# Notebook: a helical minibinder against a bacterial DUF4143 domain-containing protein

The target is a DUF4143 domain-containing protein from Bacteria, and the chain shown may be only one domain of it. The binder is a 64-residue helical minibinder. Each mutant below starts from the reference, meaning the best design so far, and replaces it only if it is predicted to bind better. Everything here, structures and binding outcomes alike, comes from computation; nothing has been measured at the bench.

Target sequence: MYPYQNKNTFCIISSIPLCVCEGQLLENFVISELEKRRKLGFIKAEQFYYYKTVAGREIDLVFEADNTLHAVEIKATRAPSSKDIANLREFVQQTGKHARGYLFHLGEEYAEADGIQIMPVHSLFRGK

Starting binder, the first reference: SIADKFLKIVEKYRDEDPEVFNELLKYGEENPNASASEYAQVLYLFALEYESVHYAFIEFLRLQ

Predicted complex (target, then binder):
Amino acid sequence: MYPYQNKNTFCIISSIPLCVCEGQLLENFVISELEKRRKLGFIKAEQFYYYKTVAGREIDLVFEADNTLHAVEIKATRAPSSKDIANLREFVQQTGKHARGYLFHLGEEYAEADGIQIMPVHSLFRGK
Amino acid sequence: SIADKFLKIVEKYRDEDPEVFNELLKYGEENPNASASEYAQVLYLFALEYESVHYAFIEFLRLQ
Repeated sequence: MYPYQNKNTFCIISSIPLCVCEGQLLENFVISELEKRRKLGFIKAEQFYYYKTVAGREIDLVFEADNTLHAVEIKATRAPSSKDIANLREFVQQTGKHARGYLFHLGEEYAEADGIQIMPVHSLFRGK
Repeated sequence: SIADKFLKIVEKYRDEDPEVFNELLKYGEENPNASASEYAQVLYLFALEYESVHYAFIEFLRLQ
């Protein structure tokens, strides 16, 4: 158990009101899996950050590894659109040549363009 | 129904970790009126503890 990483995890006791947050559960799940990989040394980053621009746009996770800034968005959609990658596109464009974006989604699509990798959440677990 | 979808997914993956998935089956049988969000939360918490539950959690979210 990892009690020292206090993420905004939903409580499962039935007396607490649930928000309609399947997207938040997915975000928490993916970030927790990436944190496990960081602690095991597969992601060589000293810490994970939440990112917010001056305009108030948010990116779920940012970290620095191998002299590169990595920005991660998690979307509970089967069919990601250009709207779903807008924050990543802006981040990569504004940060410059050592930035990469990653969009995890619930669909099956794999794509790559403009420094952004689009991939299914299940791709995290196919590598055994 | 949502309960039926939950139970079908849990049964689909039961052989991968019968002891863990038997607990999920019990939860579903004891909570036939749980919401999709409540079933997703239980799968999430199990997936944090047990790698065997990862695909069941993801598959359940895909149904939503």

## The site

The target offers a largely greasy surface. Its helices contribute L25, L26, F29, V121 and F125, with H122 among them and the charged residues E22, E33 and K36 nearby. Its loops add I13, I16, V20, L106, R78 and E108.

The binder meets this surface with helices 3 and 4. On helix 3, Y44 packs against target L25, N28 and F29, A47 packs on F29, and the backbone of L48 hydrogen-bonds to K36. On helix 4, H54 and Y55 meet F125, F57 covers L25 and F29, and I58 sits among F29, V121, H122 and F125. Further along, L61 packs on E22, L26 and L106, and R62 reaches L106, R78 and E108.

## Mutant 1: A40->M, R62->E

A40, on helix 3, only grazes target E22 and L25. R62, near the end of helix 4, does much more: its side chain forms a salt bridge with E108, hydrogen-bonds to the backbone of L106 and packs on L106, while its own backbone hydrogen-bonds to R78. One mutation enlarges a small residue; the other reverses a charge.

The A40->M, R62->E variant of this binder is predicted to be a far weaker binder than the reference, which stays as it was. The model finds no reliable placement for either new side chain, so there are no new contacts to read. A likely contributor is E62, whose negative charge would repel E108 where R62 attracted it, but the pair cannot be separated here.

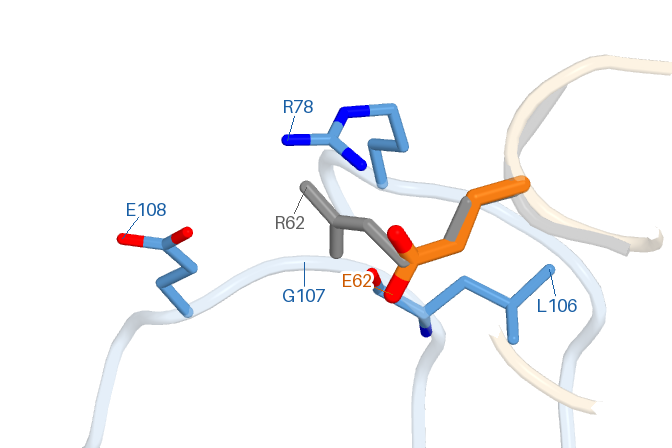
R62->E on the binder near target R78, L106, G107 and E108; the old side chain is gray, the new one orange and the target's residues blue. In every panel, a dashed line is a polar contact in that particular model; the discussion ignores those that don't recur across predictions.

## Mutant 2: A40->K, Y44->R

A40 again makes only light contact with E22 and L25. Y44, one helical turn further on, lays its aromatic ring against L25, N28 and F29. Both mutations bring in long, positively charged side chains.

With A40->K and Y44->R in place, the target is predicted to be engaged far worse than by the reference, which is kept. Neither K40 nor R44 settles into a trustworthy position. Arginine is a poor substitute for an aromatic ring against L25 and F29, which may explain much of the loss, though K40 could share the blame.

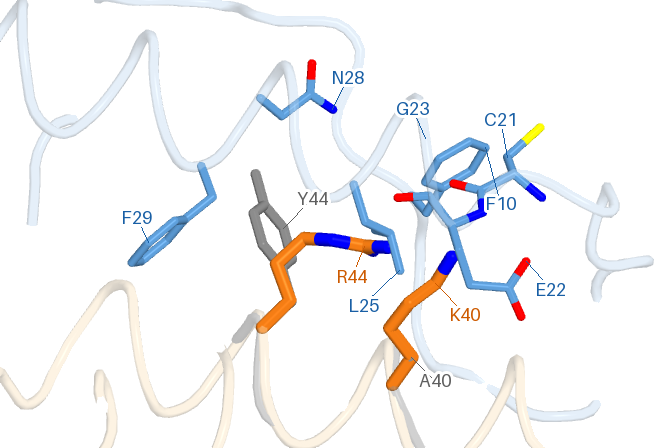
Y44->R and A40->K, with the variant laid onto the earlier design's pose, near target F10, C21, E22, G23, L25, N28 and F29.

## Mutant 3: L45->H, L48->P

Both residues lie on helix 3. L45 has no steady contact with the target. L48 contributes a hydrogen bond from its backbone to target K36.

Following L45->H and L48->P, this binder is predicted to bind the target much more weakly, and the reference does not change. No dependable pose emerges for H45 or P48. Proline tends to disrupt a helix, so P48 may disturb the backbone that meets K36; the part played by H45 remains unknown.

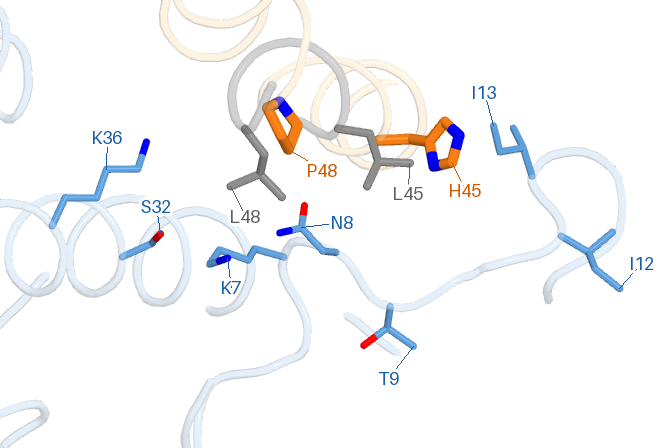
L45->H and L48->P near target K7, N8, T9, I12, I13, S32 and K36.

## Mutant 4: S37->Q

S37 sits early in helix 3 and lightly touches target L18 and E22. Glutamine is longer but still polar and uncharged.

Looked at S37->Q today. Predicted call: does next to nothing to binding. The reference stays. Q37 still only skims E22, and its contact with L18 is gone. One weak polar contact has been traded for another, which fits the flat result.

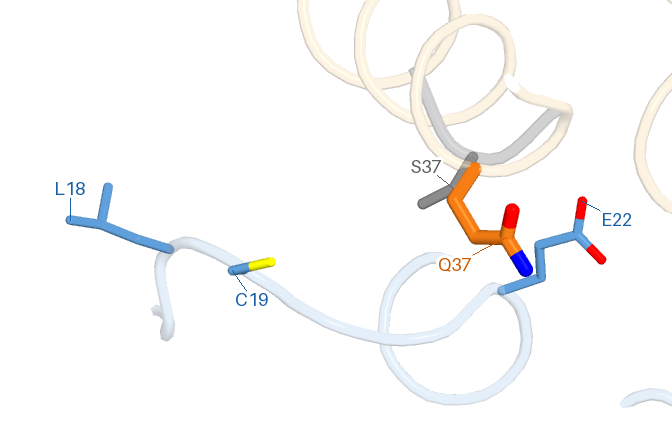
S37->Q near target L18, C19 and E22.

## Mutant 5: R62->K

This mutation returns to R62, with its salt bridge to E108, its packing on L106, its side-chain hydrogen bond to the backbone of L106 and its backbone hydrogen bond to R78. Lysine keeps the positive charge but has a simpler end group.

The R62->K variant of this binder is predicted to be about the same as the reference in binding, so the reference is not replaced. K62 holds the salt bridge with E108 and the packing on L106, while both hydrogen bonds disappear. The retained positive charge probably accounts for most of what this position needs.

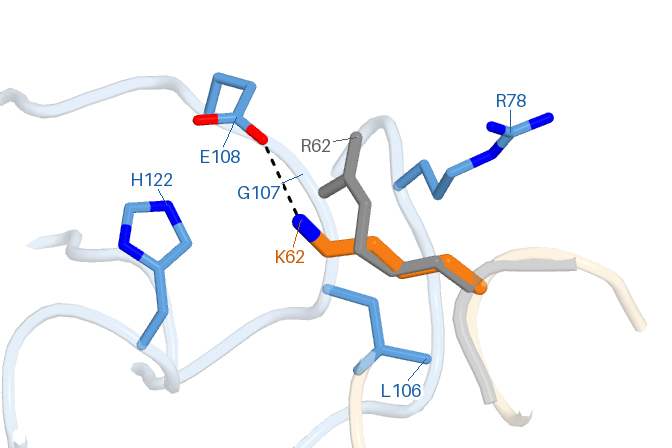
R62->K near target R78, L106, G107, E108 and H122.

## Mutant 6: H54->P

H54 lies near the start of helix 4 and packs on target F29 and F125. Proline removes the polar ring and puts a compact, nonpolar side chain in its place. It is also a residue that helices usually accept only near their beginning.

With H54->P in place, the target is predicted to be engaged better than by the reference. This mutant becomes the new reference, and P54 is carried forward. P54 packs on the same two phenylalanines, so the contact list alone does not explain the gain. A nonpolar side chain may simply suit these greasy neighbors better than histidine does.

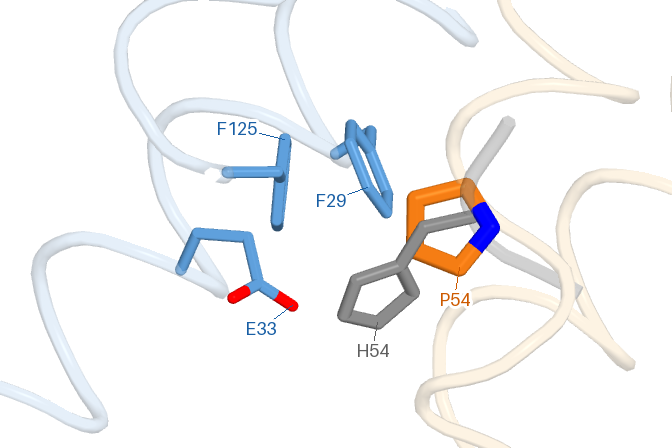
H54->P near target F29, E33 and F125.

## Mutant 7: S37->Q

The same mutation is now tried on the P54 background. Here S37 brushes against V20 and E22 of the target.

Following S37->Q, this binder is predicted to bind the target about as strongly as before, and the P54 design remains the reference. This time Q37 does more: it packs on C21, and its side chain hydrogen-bonds to the backbone of E22. The extra contacts bring no visible benefit, perhaps because a polar contact of this kind adds little over water.

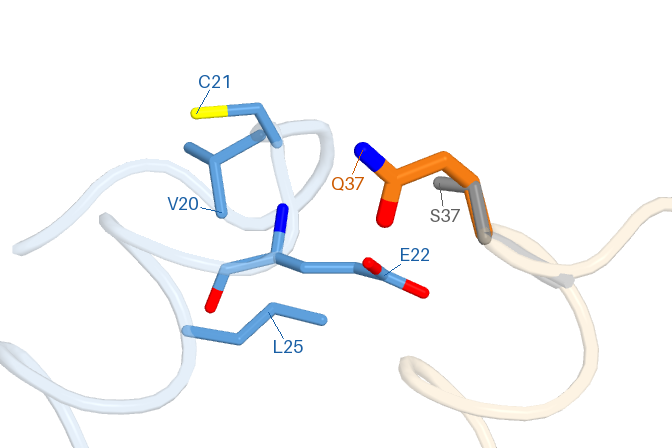
S37->Q near target V20, C21, E22 and L25.

## Mutant 8: I58->W, L61->S

Both residues are on helix 4. In the reference, I58 packs on V121, H122 and F125, and L61 packs on E22, L26 and L106. One mutation puts in a much larger aromatic residue, the other a small polar one.

Looked at I58->W with L61->S today. Predicted call: sharply reduces binding. The reference stands. W58 keeps H122 and F125 but loses V121; S61 keeps only L106. Elsewhere, R62 comes close to the like-charged R78, and the backbone bond from L48 to K36 is lost. Serine offers little greasy surface to L26, a plausible part of the damage, but the contribution of W58 cannot be told apart.

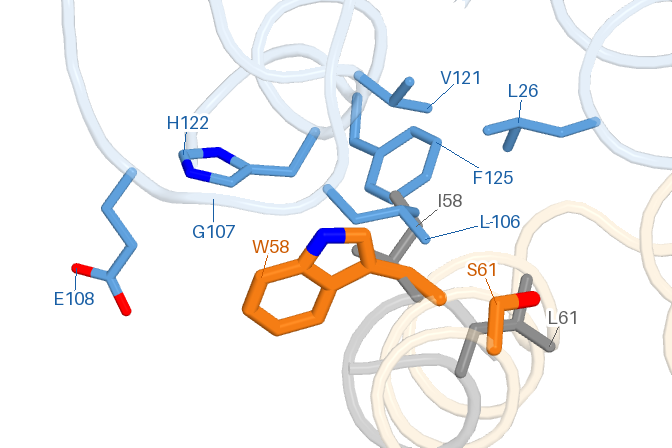
I58->W and L61->S near target L26, L106, G107, E108, V121, H122 and F125.

## Mutant 9: L61->N

L61 is now changed alone. It packs on target E22, L26 and L106, and asparagine replaces its greasy side chain with a polar one of similar size.

The L61->N variant of this binder is predicted to be a far weaker binder than the reference, which is retained. N61 has no confidently modelled position. With no second mutation to share the blame, the loss belongs to this position: a polar side chain seems a poor partner for L26 and L106.

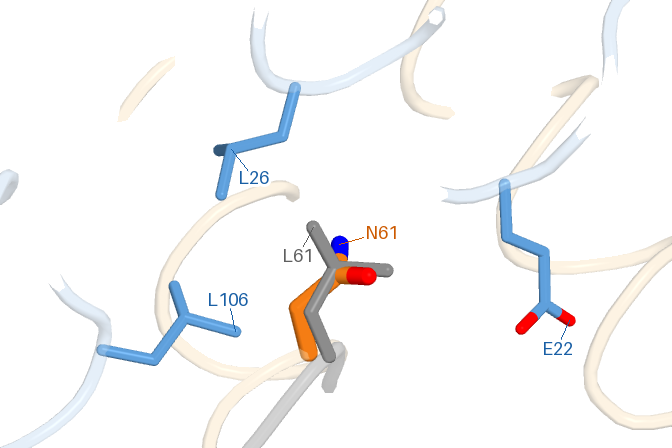
L61->N near target E22, L26 and L106.

## Mutant 10: S37->Y, P54->F

S37 skims V20 and E22, while P54 packs on F29 and F125. Both mutations introduce large aromatic side chains.

With S37->Y and P54->F in place, the target is predicted to be engaged about as well as by the reference, which stays. Y37 packs on V20, C21 and L25, and its side chain hydrogen-bonds to the backbone of C19. F54 adds V121 and H122 to its earlier partners. L48, E51 and F57 also pick up packing, on F29, F125 and L26 respectively. Against that, Y55 loses F125, and I58 loses both H122 and F125. The new aromatic surface may only be paying for greasy contact given up elsewhere.

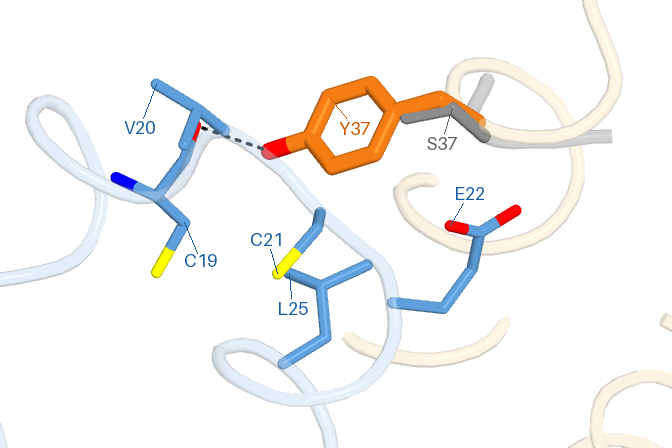
S37->Y near target C19, V20, C21, E22 and L25.

## Mutant 11: A40->L, Q64->L

A40 barely reaches E22 and L25. Q64, in the loop at the binder's end, packs on E22. Leucine goes in at both places.

Following A40->L and Q64->L, this binder is predicted to bind the target more weakly, and the reference is unchanged. L40 now packs firmly on E22 and L25, L64 still packs on E22, and the side chain of Y55 gains a hydrogen bond to the backbone of H122. F57, however, loses its packing on L25. These contacts do not clearly explain the drop, and the two mutations cannot be judged separately.

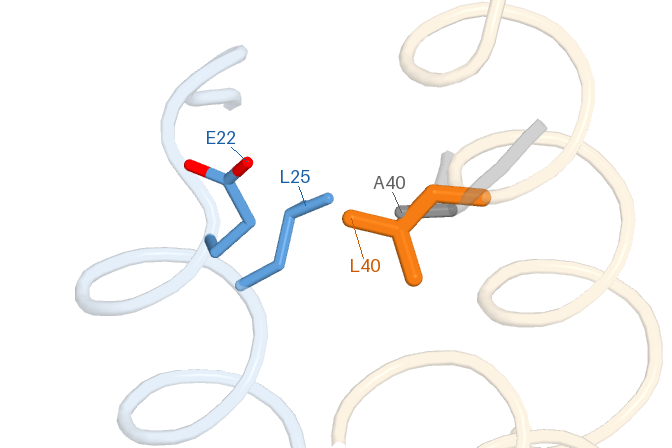
A40->L near target E22 and L25.

## Mutant 12: A40->T, L61->E

A40 has its usual light touch on E22 and L25, and L61 packs on E22, L26 and L106. Threonine is slightly larger and more polar than alanine; glutamate swaps a greasy side chain for a negative charge.

Looked at A40->T with L61->E today. Predicted call: strongly reduces binding. The reference holds. T40 packs on L25, but E61 keeps only L106. New contacts appear elsewhere: Y44's side chain bonds to the backbone of P17, L45 packs on L18, and F57 packs on L26. They evidently do not compensate. Negative charge suits neither greasy L26 nor the like-charged E22, a likely factor alongside any effect of T40.

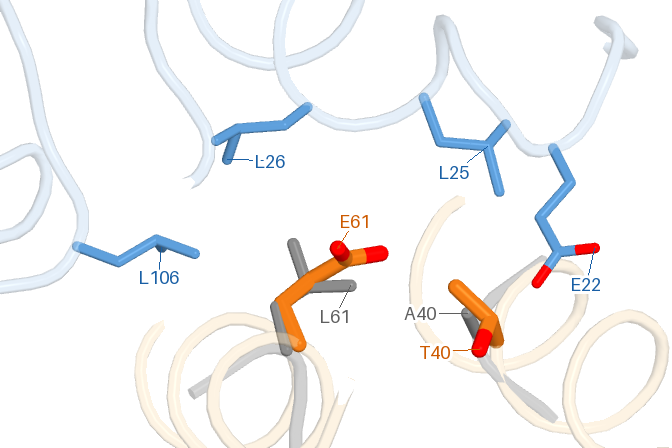
L61->E and A40->T near target E22, L25, L26 and L106.

## Mutant 13: A40->F, Y55->N

A40 lightly touches E22 and L25. Y55, on helix 4, packs on H122 and F125, and its side chain hydrogen-bonds to the backbone of F125. The mutations add an aromatic ring at one site and remove one at the other.

The A40->F, Y55->N variant of this binder is predicted to be a far weaker binder than the reference, which is kept. Neither F40 nor N55 can be placed with confidence. Asparagine has too little nonpolar surface to replace tyrosine against F125, which may matter here, but bulky F40 could be equally responsible.

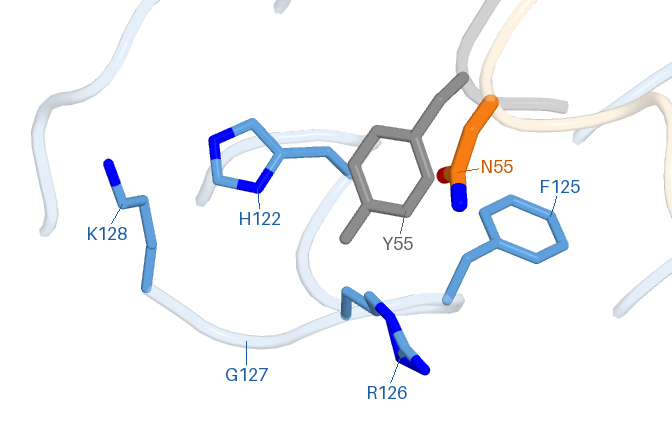
Y55->N near target H122, F125, R126, G127 and K128.

## Mutant 14: P54->A, Y55->L

These neighbors open helix 4. P54 packs on F29 and F125; Y55 packs on H122 and F125 and hydrogen-bonds through its side chain to the backbone of F125. Both replacements are nonpolar and favorable to helices.

With P54->A and Y55->L in place, the target is predicted to be engaged better than by the reference. A54 and L55 are carried forward in the new reference. Both keep their predecessors' packing, though the hydrogen bond from position 55 is gone. I58 gains F29 and E51 gains F125, while E51 also nears the like-charged E33 and R62 stops packing on L106. Well-kept greasy contact probably outweighs the lost bond; which mutation helps more is unclear.

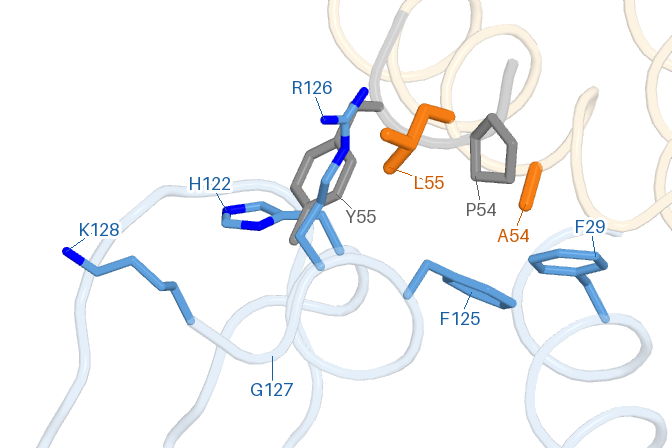
Y55->L and P54->A near target F29, H122, F125, R126, G127 and K128.

## Mutant 15: Q41->Y, E49->K

Q41, on helix 3, barely meets L25. E49, near that helix's end, has no steady target contact. One mutation adds an aromatic ring, and the other reverses a charge.

Following Q41->Y and E49->K, this binder is predicted to bind the target more strongly. Y41 and K49 join the reference. Y41 packs properly on L25, L48 gains packing on F29, and K49 still touches nothing steadily. The added aromatic surface against L25 is the more visible reason, though a contribution from K49 cannot be excluded.

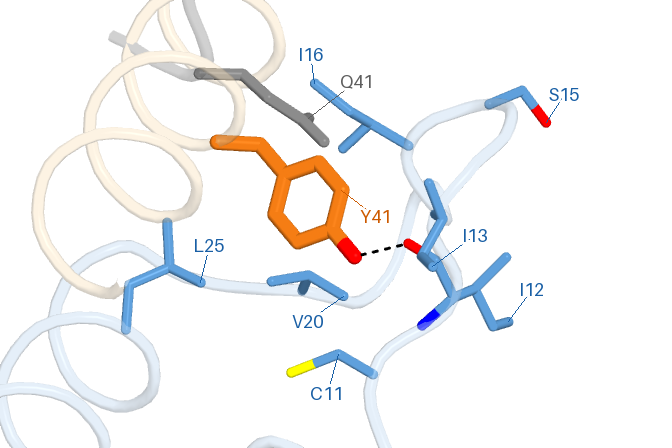
Q41->Y near target C11, I12, I13, S15, I16, V20 and L25.

## Mutant 16: I58->Q

I58 packs on F29, V121, H122 and F125. Glutamine is of comparable size or a little longer, but polar.

Looked at I58->Q today. Predicted call: sharply reduces binding. The reference is not replaced. The binder takes up a different pose, in which Q58 packs on L18 and its side chain hydrogen-bonds to the backbone of C19. A polar side chain likely fits poorly among F29, V121 and F125, and the original arrangement is not kept.

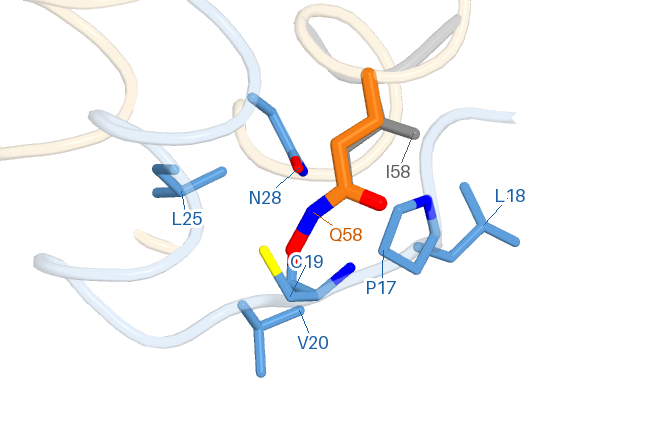
I58->Q, with the old binder laid onto the new pose, near target P17, L18, C19, V20, L25 and N28.

## The final design

The best design is the reference from mutant 15. It differs from the start by Q41->Y, E49->K, H54->A and Y55->L, and is predicted to bind far better than the start, with a confidently modelled interface.

Final binder: SIADKFLKIVEKYRDEDPEVFNELLKYGEENPNASASEYAYVLYLFALKYESVALAFIEFLRLQ

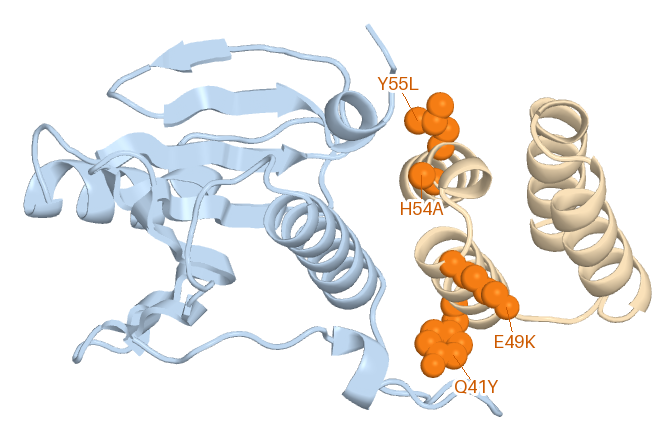
The whole final complex, with the target in pale blue, the binder in pale orange and the side chains that differ from the start as orange spheres.

## What this target wants from a binder

The predictions favor a greasy face on helices 3 and 4, set against target L25, L26, F29, V121 and F125. The clearest lessons come from single mutations: position 61 needs a nonpolar side chain such as leucine, and position 58 needs one such as isoleucine. Polar replacements at either are predicted to be very costly. Tryptophan at 58 remains unresolved, since it was tried only alongside L61->S.

Position 54 favors small nonpolar residues over histidine; phenylalanine there, paired with S37->Y, brings no gain. Leucine works at 55, while asparagine appears only in a failing pair. Aromatic residues look suitable at 41 and 44, with the caveat that neither was tested alone. Position 62 should stay positive to face E108: lysine serves about as well as arginine, and glutamate is best avoided.

Position 37 is forgiving, and extra contacts there buy little. Alanine at 40 is the cautious choice, because every replacement came in a losing pair, though none was isolated. Proline at 48, within helix 3, is also a risk, whereas near the start of helix 4 it is tolerated. More contacts alone do not guarantee a better prediction; keeping the central greasy packing matters more.